# Fitting a nanobody to ribonuclease VapC

The target site on ribonuclease VapC from Actinomycetes poses a mixed chemical problem. Its helices present alanine, leucine, methionine and phenylalanine, which favor being covered, close to arginine, aspartate and glutamine, which need polar partners if they give up their water. A binder has to accommodate both kinds of surface at once.

Here the binder is a nanobody, and each step makes one or two swaps in the running best. All structures and changes in binding are computed, with nothing measured in the lab.

Target sequence: MIVWDTGALVAAADADDQDHARCVELMRRTPRPLLVPYPVLTEVCYLLEREHGTRAEAAFLRSISLGQISLIPLAAADIDRMVELVEKYADFPLGAVDASVFAIAERLGADAIATLDRRHFSVVRPRTPHSFALLP

Starting nanobody: EVQLVESGGGVVQPGRSLRLSCAASGFTFSDYVMSWVRQAPGKGLEWIGDIYTDGSTSYNPSLKSLVTISRDDSTNTLYLQMNSLRAEDTAIYYCAKQHPKFYFYYDLWGKGTLVTVSS

Predicted starting complex, target first:
């Protein structure tokens, strides 16, 4: 089970991104639907619209309505966990979106996080003794 | 000119198989990822699967055992084989072309072909 972060999705969506090929290959190997936290959706949409316009944003939203992406809502426990993470890693800082990815990955028992931000995700320690693989 | 045209729809009895075709024209078919999508009456669009330029496929897990997507680049034709059809498979079936630059974007759609599964 893989939980997807913003950077990997944006890279996969844009053929001109330097990490595009790696992220598309990961996406092709990953069973659908892709699991995406709700905070990640808003961040992806912002970046796609800003860099590539409304067509790119709408195409990403379409992938959700087609069933290729499943949005994972935040539970109340995820919010409590995000508070802990943001406070513990205030010096990075760890942002709320990254914290939501960790919280959801922990709650779902994910095997991996799809991200290009290895610096933040490699330092944060989950509550369980098992760490997440960072892909690609 | 640039278009996708689906065919092979119609009324079929439950338990039967059906093969749909999608004829592509006006672009280099072999260069693009192609997809099948369906829409049942009163429902939203549902992704069936993709076929990549190397012939590999990715399927909606709920449909994977029921469908097979293939392509013939020499005739610019995309195919959907559906087996063991049920009433819930009644839908308009569309073929679509993926945009070469934006992975999630389908920039060309056919008009669809209706499949009705009925006794």
């Amino acid at each position: 089970m893989i939980v997807w972060d913003t950077g990997a999705l944006v890279a996969a969506a844009d053929a001109d991104d330097q990490d595009h090929a790696r992220c598309v290959e990961l996406m092709r190997r990953t069973p659908r639907p892709l699991l995406v936290p709700y905070p990640v959706l808003t961040e992806v949409c912002y970046l796609l619209e800003r860099e590539h316009g409304t067509r790119a944003e709408a195409a990403f939203l379409r992938s959700i309505s087609l069933g290729q992406i499943s949005l994972i809502p935040l539970a109340a426990a995820d919010i409590d966990r995000m508070v802990e993470l943001v406070e513990k890693y205030a010096d990075f800082p760890l942002g709320a979106v990254d914290a939501s990815v960790f919280a959801i990955a922990e709650r779902l028992g994910a095997d991996a996080i799809a991200t290009l931000d290895r610096r933040h995700f490699s330092v944060v320690r989950p509550r369980t003794p098992h760490s997440f693989a960072l892909l690609p | 000119e640039v278009q996708l045209v689906e065919s092979g729809g119609g009324v079929v009895q439950p338990g039967r198989s059906l093969r749909l075709s999608c004829a592509a024209s006006g672009f280099t078919f072999s260069d693009y990822v192609m997809s099948w999508v369906r829409q049942a009456p009163g429902k939203g669009l549902e992704w069936i699967g993709d076929i990549y330029t190397d012939g590999s496929t990715s399927y909606n897990p709920s449909l994977k055992s029921l469908v097979t997507i293939s392509r013939d680049d020499s005739t610019n034709t995309l195919y959907l084989q559906m087996n063991s059809l049920r009433a819930e498979d009644t839908a308009i079936y569309y073929c679509a072309k993926q945009h070469p630059k934006f992975y999630f974007y389908y920039d060309l759609w056919g008009k669809g072909t209706l499949v009705t599964v009925s006794s």

Residues are numbered sequentially along each chain, without an antibody numbering scheme. At the start, the nanobody's CDR3 loop meets the target through residues 101 to 106, its CDR2 loop faces target R28 and R32, and its framework residues V37, L45 and W47 gather around target L66.

Step 1. What happens with F102M, which replaces a CDR3 ring resting on target H52 and A56? Prediction: The variant ranks about the same, and the running best stays. M102 keeps target A56 and reaches A13, while binder Y105 picks up target R55. Binder Y103 and F104 lose their contacts with A13, so gains and losses may cancel.

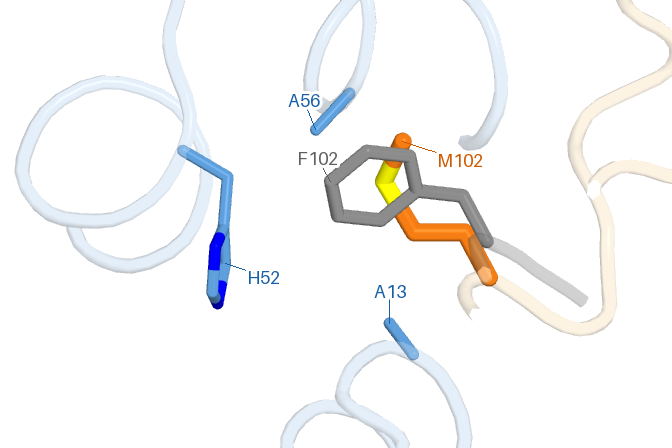
F102M beside target A13, H52 and A56, with the old side chain gray, the new one orange and target residues blue. Only one of the repeated predictions is pictured each time, with dashes for its possible hydrogen bonds; only those that persist from model to model count as bonds in the text.

Step 2. What if K101I accompanies F102M? In CDR3, K101 makes a backbone hydrogen bond to target A15 and a salt bridge to D16, while F102 lies on H52 and A56. Prediction: The pair is inferior by the score and is dropped. I101 merely rests against A15, M102 touches only A56, and binder Y103 loses its backbone bond to target A13. Since F102M alone is neutral, losing the lysine's polar contacts is the likely cost.

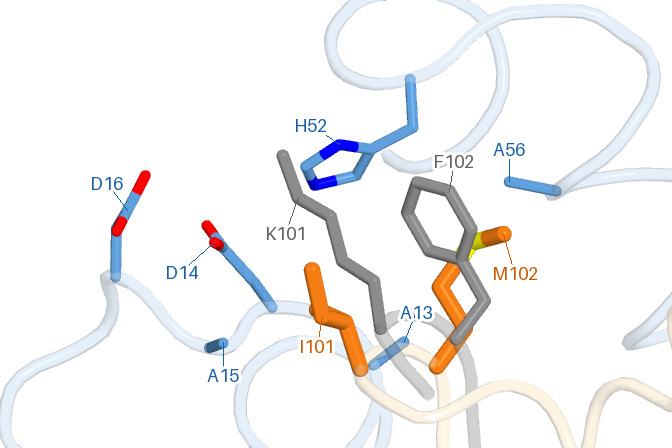
K101I and F102M with target A15, D16, H52 and A56.

Step 3. How does F104V fare, given that this CDR3 phenylalanine nestles among target A13, M27, F60, S63 and I69? Prediction: It ranks worse and is not kept. V104 reaches only S63, and binder Y103 loses its hydrogen bond to target R32. Valine is hydrophobic too, but is probably too short to fill this largely nonpolar pocket.

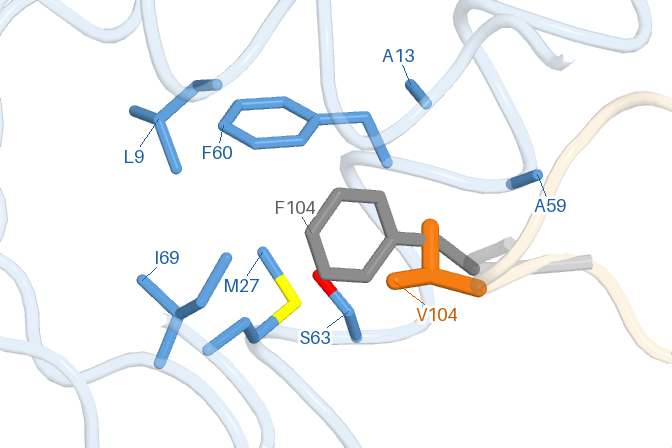
F104V among target A13, M27, F60, S63 and I69.

Step 4. What comes of D54W with F102Y? D54 in CDR2 forms a salt bridge with target R28, and F102 contacts target H52 and A56. Prediction: The pair is computed to be strongly unfavorable and is set aside. The model cannot place this variant reliably, so there are no new contacts to interpret. Removing the charge opposite R28 could matter, but neither swap can be singled out.

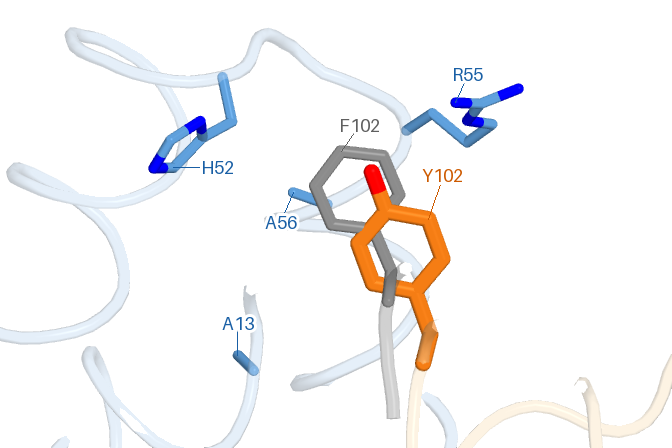
F102Y near target A13, H52, R55 and A56.

Step 5. How do F104M and Y105D work together in CDR3? F104 occupies the nonpolar pocket, and Y105 leans on target A59. Prediction: The result is roughly level by the score, leaving the running best unchanged. M104 touches target M27 and Q68, giving up most of the pocket, and binder Y103 loses its backbone bond to target A13. D105 keeps A59 and adds a salt bridge to target R55, which may offset those losses.

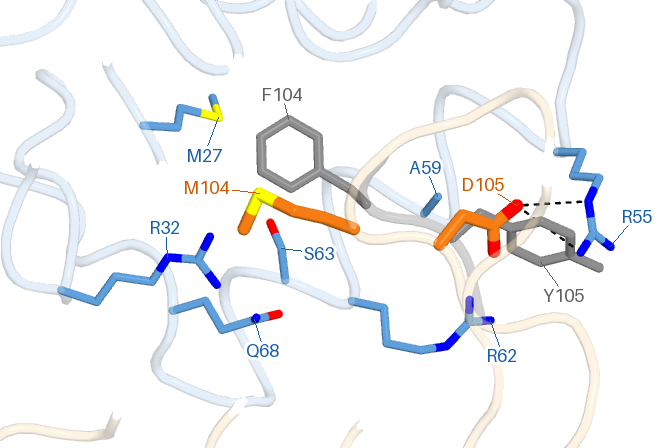
F104M and Y105D with target M27, R55, A59 and Q68.

Step 6. What does K101R do at the position that bonds to target A15 and D16? Prediction: The variant is about as likely to bind, by the model, and lysine stays. R101 makes the same backbone bond and salt bridge, suggesting that either positive side chain can serve the target's aspartate.

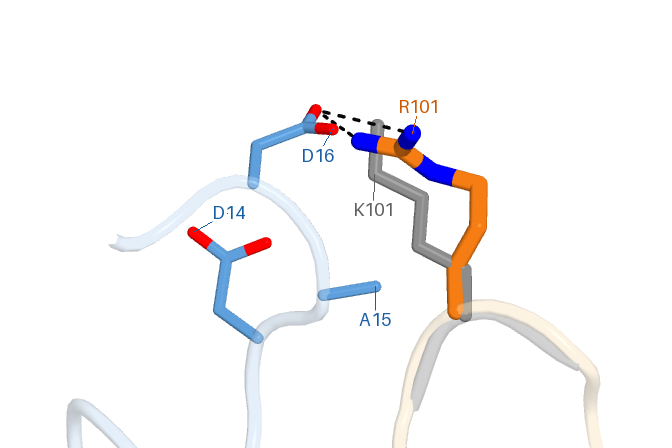
K101R beside target D14, A15 and D16.

Step 7. What follows from Q98Y, at a CDR3 position with no consistent hold on the target? Prediction: It ranks better and becomes the running best. Y98 forms a hydrogen bond with target Q68, plausibly because the longer side chain brings a polar group within reach. Nearby, binder F102 gains target D14, while binder Y103 leaves target V24.

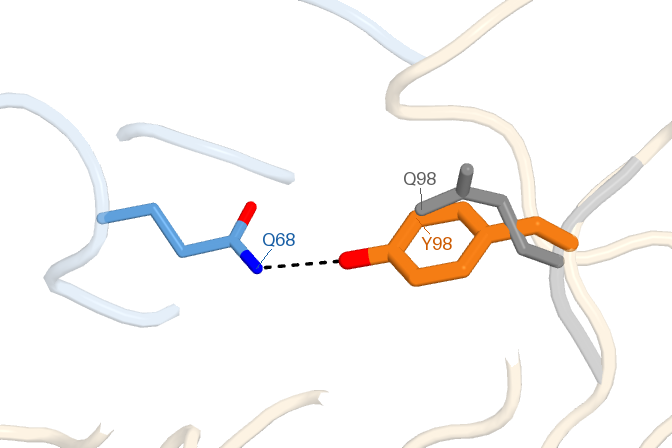
Q98Y with target Q68.

Step 8. How does F102T compare, now that the ring lies against target D14 and H52? Prediction: This variant is less likely to bind, by the model, so F102 remains. T102 only grazes target A13, and binder Y103 loses its backbone bond to that residue. A short, polar threonine probably cannot cover the surface that phenylalanine or methionine can.

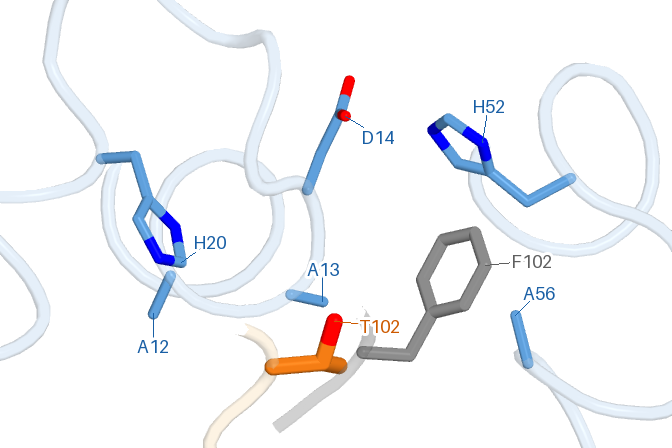
F102T near target A13, D14, H52 and A56.

Step 9. What is the effect of S56G with Y106M? S56 in CDR2 hydrogen-bonds to target R28, while Y106 in CDR3 covers target L66 and bonds to Q68. Prediction: The pair is superior by the score, and both swaps carry forward. G56 hardly meets R28, M106 retains only L66, and binder F102 loses target D14. The contacts do not explain the gain, and neither swap is tested alone.

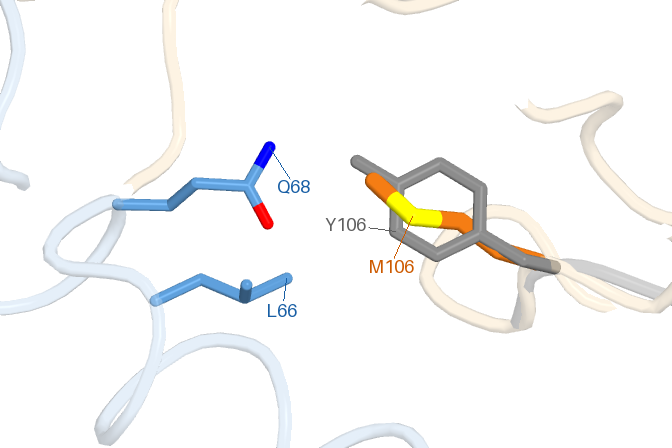
Y106M beside target L66 and Q68.

Step 10. Where do Y98H and F102L lead? Y98 bonds to target Q68, and F102 now rests on target H52. Prediction: The combination is computed to be favorable and becomes the running best. H98 has no lasting target contact, while L102 touches H52 and A56. Binder Y103 now bonds to Q68, F104 reaches target L9, and Y105 meets target R55. In exchange, F104 leaves target M27 and A59, and binder V37 leaves target L66. The loop may be settling into a better fit, though the credit cannot be divided between the swaps.

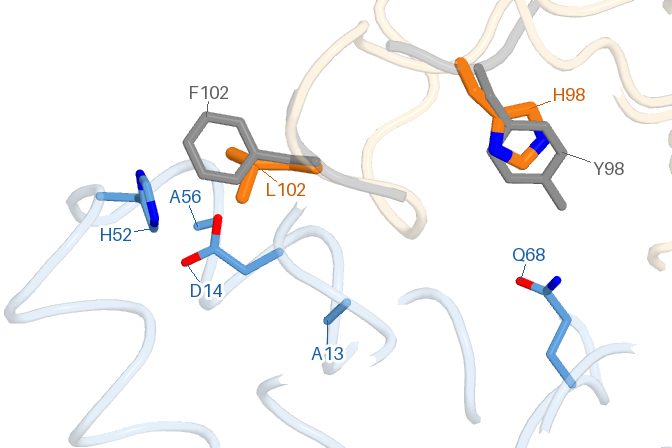
Y98H and F102L with target H52, A56 and Q68.

Step 11. What happens when Y105G replaces the ring lying on target R55 and A59? Prediction: The design ranks far worse, and tyrosine stays. G105 scarcely reaches A59, and binder Y103 loses its bond to target Q68, although binder F104 and M106 regain target M27 and L66, respectively. Glycine removes the side chain's packing surface and may also loosen the loop.

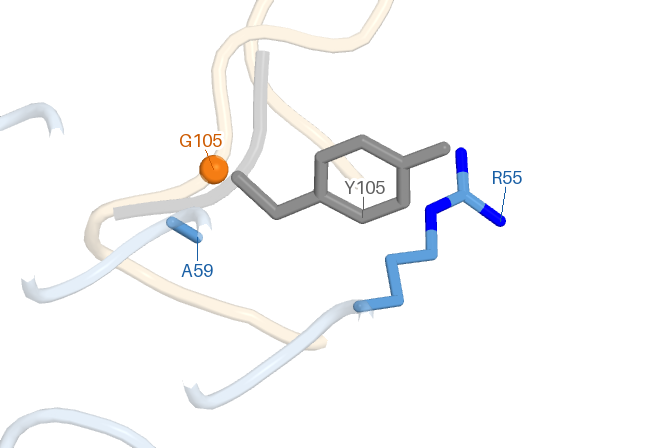
Y105G beside target R55 and A59.

Step 12. How does CDR2 respond to D50W and Y52W? D50 only brushes target R32, whereas Y52 lies against R28 and hydrogen-bonds to R32. Prediction: The pair is far inferior by the score and is discarded. W50 contacts target M27, and W52 contacts V24 and R28. The bond from position 52 to R32 disappears, and binder Y103 trades its bonds to target R32 and Q68 for packing on H20 and V24. Two bulky rings probably disrupt a polar network that the added packing cannot replace.

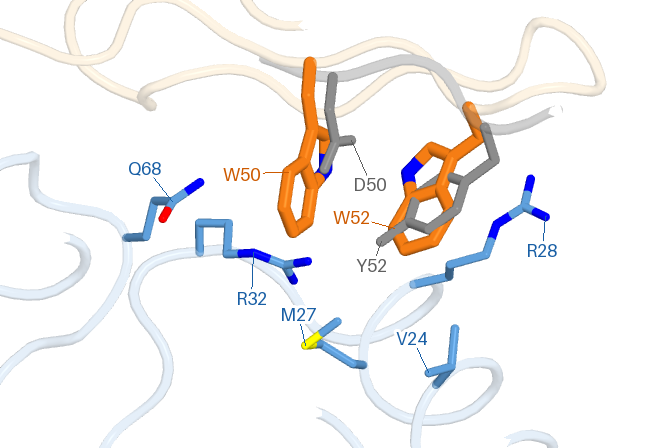
D50W and Y52W among target V24, M27, R28 and R32.

Step 13. What about D50L with Y105W? D50 sits at the edge of target R32, and Y105 covers target R55 and A59. Prediction: These swaps are computed to be unfavorable, and neither is kept. L50 skims target Q68, and W105 retains both of tyrosine's partners. Binder M106 regains target L66, but L102 loses target A56 and Y103 loses its bond to Q68. Either swap could be nudging CDR3 out of position.

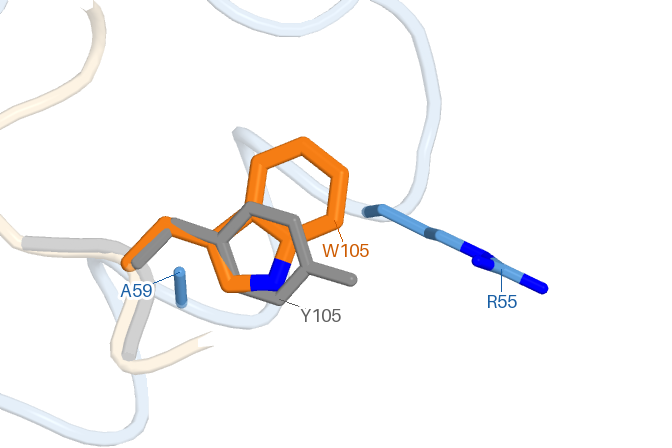
Y105W with target R55 and A59.

Step 14. What does Y103A change? This CDR3 tyrosine touches target A13 and M27, bonds to A13 through its backbone, and hydrogen-bonds to R32 and Q68. Prediction: The variant ranks worse, so Y103 remains. A103 preserves both interactions with A13 but loses the rest, and binder F104 shifts from target L9 to M27. The ring and its hydroxyl appear to contribute beyond what the backbone supplies.

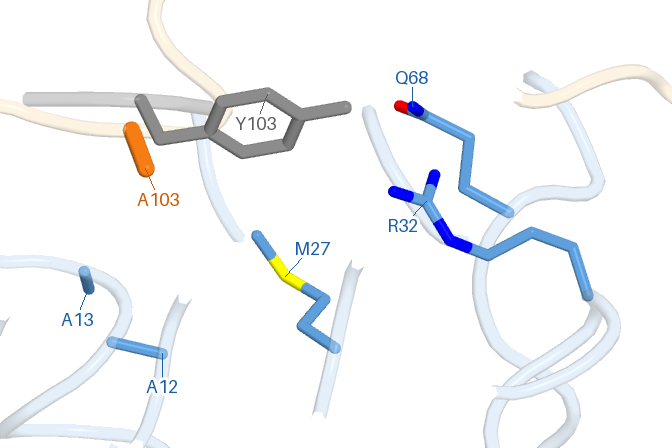
Y103A among target A13, M27, R32 and Q68.

Step 15. How do Y52D and K101F fare? Y52 engages target R28 and R32, while K101 holds target A15 and D16. Prediction: The variant is much less likely to bind, by the model, and is dropped. D52 gains a salt bridge to R28 but loses R32, and F101 only lies against A15. Binder Y103 also loses its bonds to target A13 and Q68. The lysine's loss echoes step 2 and is a plausible cause, though Y52D may share the cost.

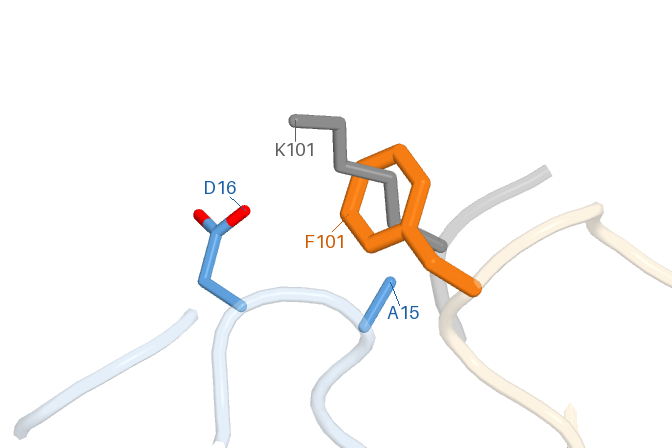
K101F beside target A15 and D16.

Step 16. What results from D54Y with L102F? D54 pairs with the charge of target R28, and L102 sits on target H52 and A56. Prediction: The pair ranks far worse and is not carried forward. Y54 rests on R28 and hydrogen-bonds to it and to target E25, while F102 contacts target A13, L48, A56 and A59. Earlier running bests accommodate F102, so the missing salt bridge is the likelier cause, although this step does not isolate it.

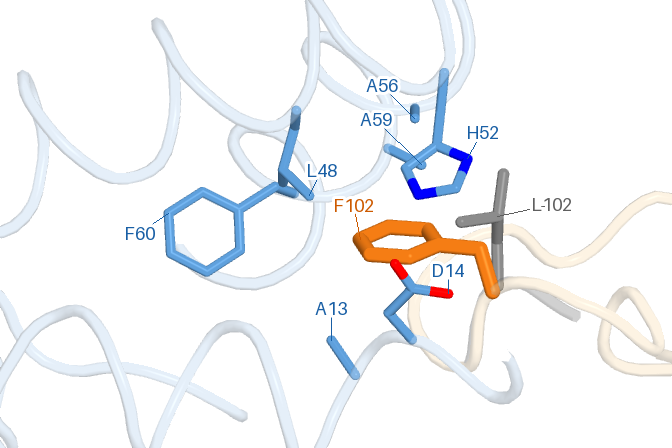
L102F among target A13, L48, H52, A56 and A59.

The overall best is the design from step 10, which differs from the start by S56G, Q98H, F102L and Y106M. It ranks far better than the start, and its interface is predicted with confidence.

Final nanobody: EVQLVESGGGVVQPGRSLRLSCAASGFTFSDYVMSWVRQAPGKGLEWIGDIYTDGGTSYNPSLKSLVTISRDDSTNTLYLQMNSLRAEDTAIYYCAKHHPKLYFYMDLWGKGTLVTVSS

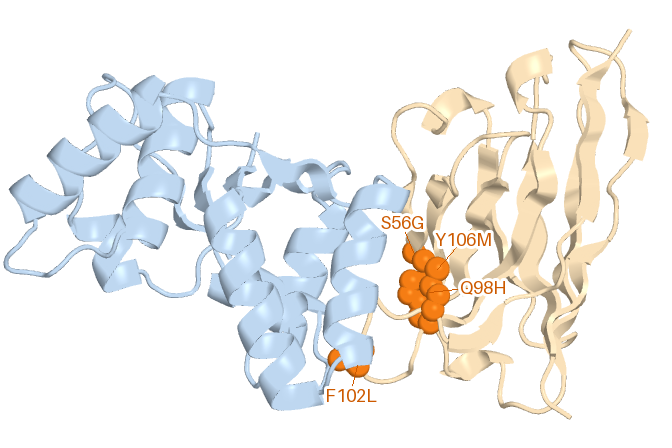
The whole final complex, with the target pale blue, the binder pale orange and side chains that differ from the start as orange spheres.

For this target, the predictions favor a hydrophobic CDR3 core flanked by matched charges. Binder F104 supplies a large nonpolar ring for the pocket around target L9, F60 and I69. Binder Y103 combines packing with hydrogen bonds to target R32 and Q68, and Y105 covers target R55 and A59, where aspartate may be an alternative. Position 102 suits a sizable nonpolar side chain, with leucine in the best design. Framework L45 and W47 cover target L66, though no step tests them.

Around that core, the predictions favor lysine or arginine at binder position 101 opposite target D16, aspartate at 54 opposite target R28, and tyrosine at 52 bonding to target R32. The evidence for the last two comes only from paired swaps. The predictions argue against small side chains at 102 through 105, crowding CDR2 with tryptophans, and trading a salt bridge for a bulky neutral residue, even when the trade brings extra contacts.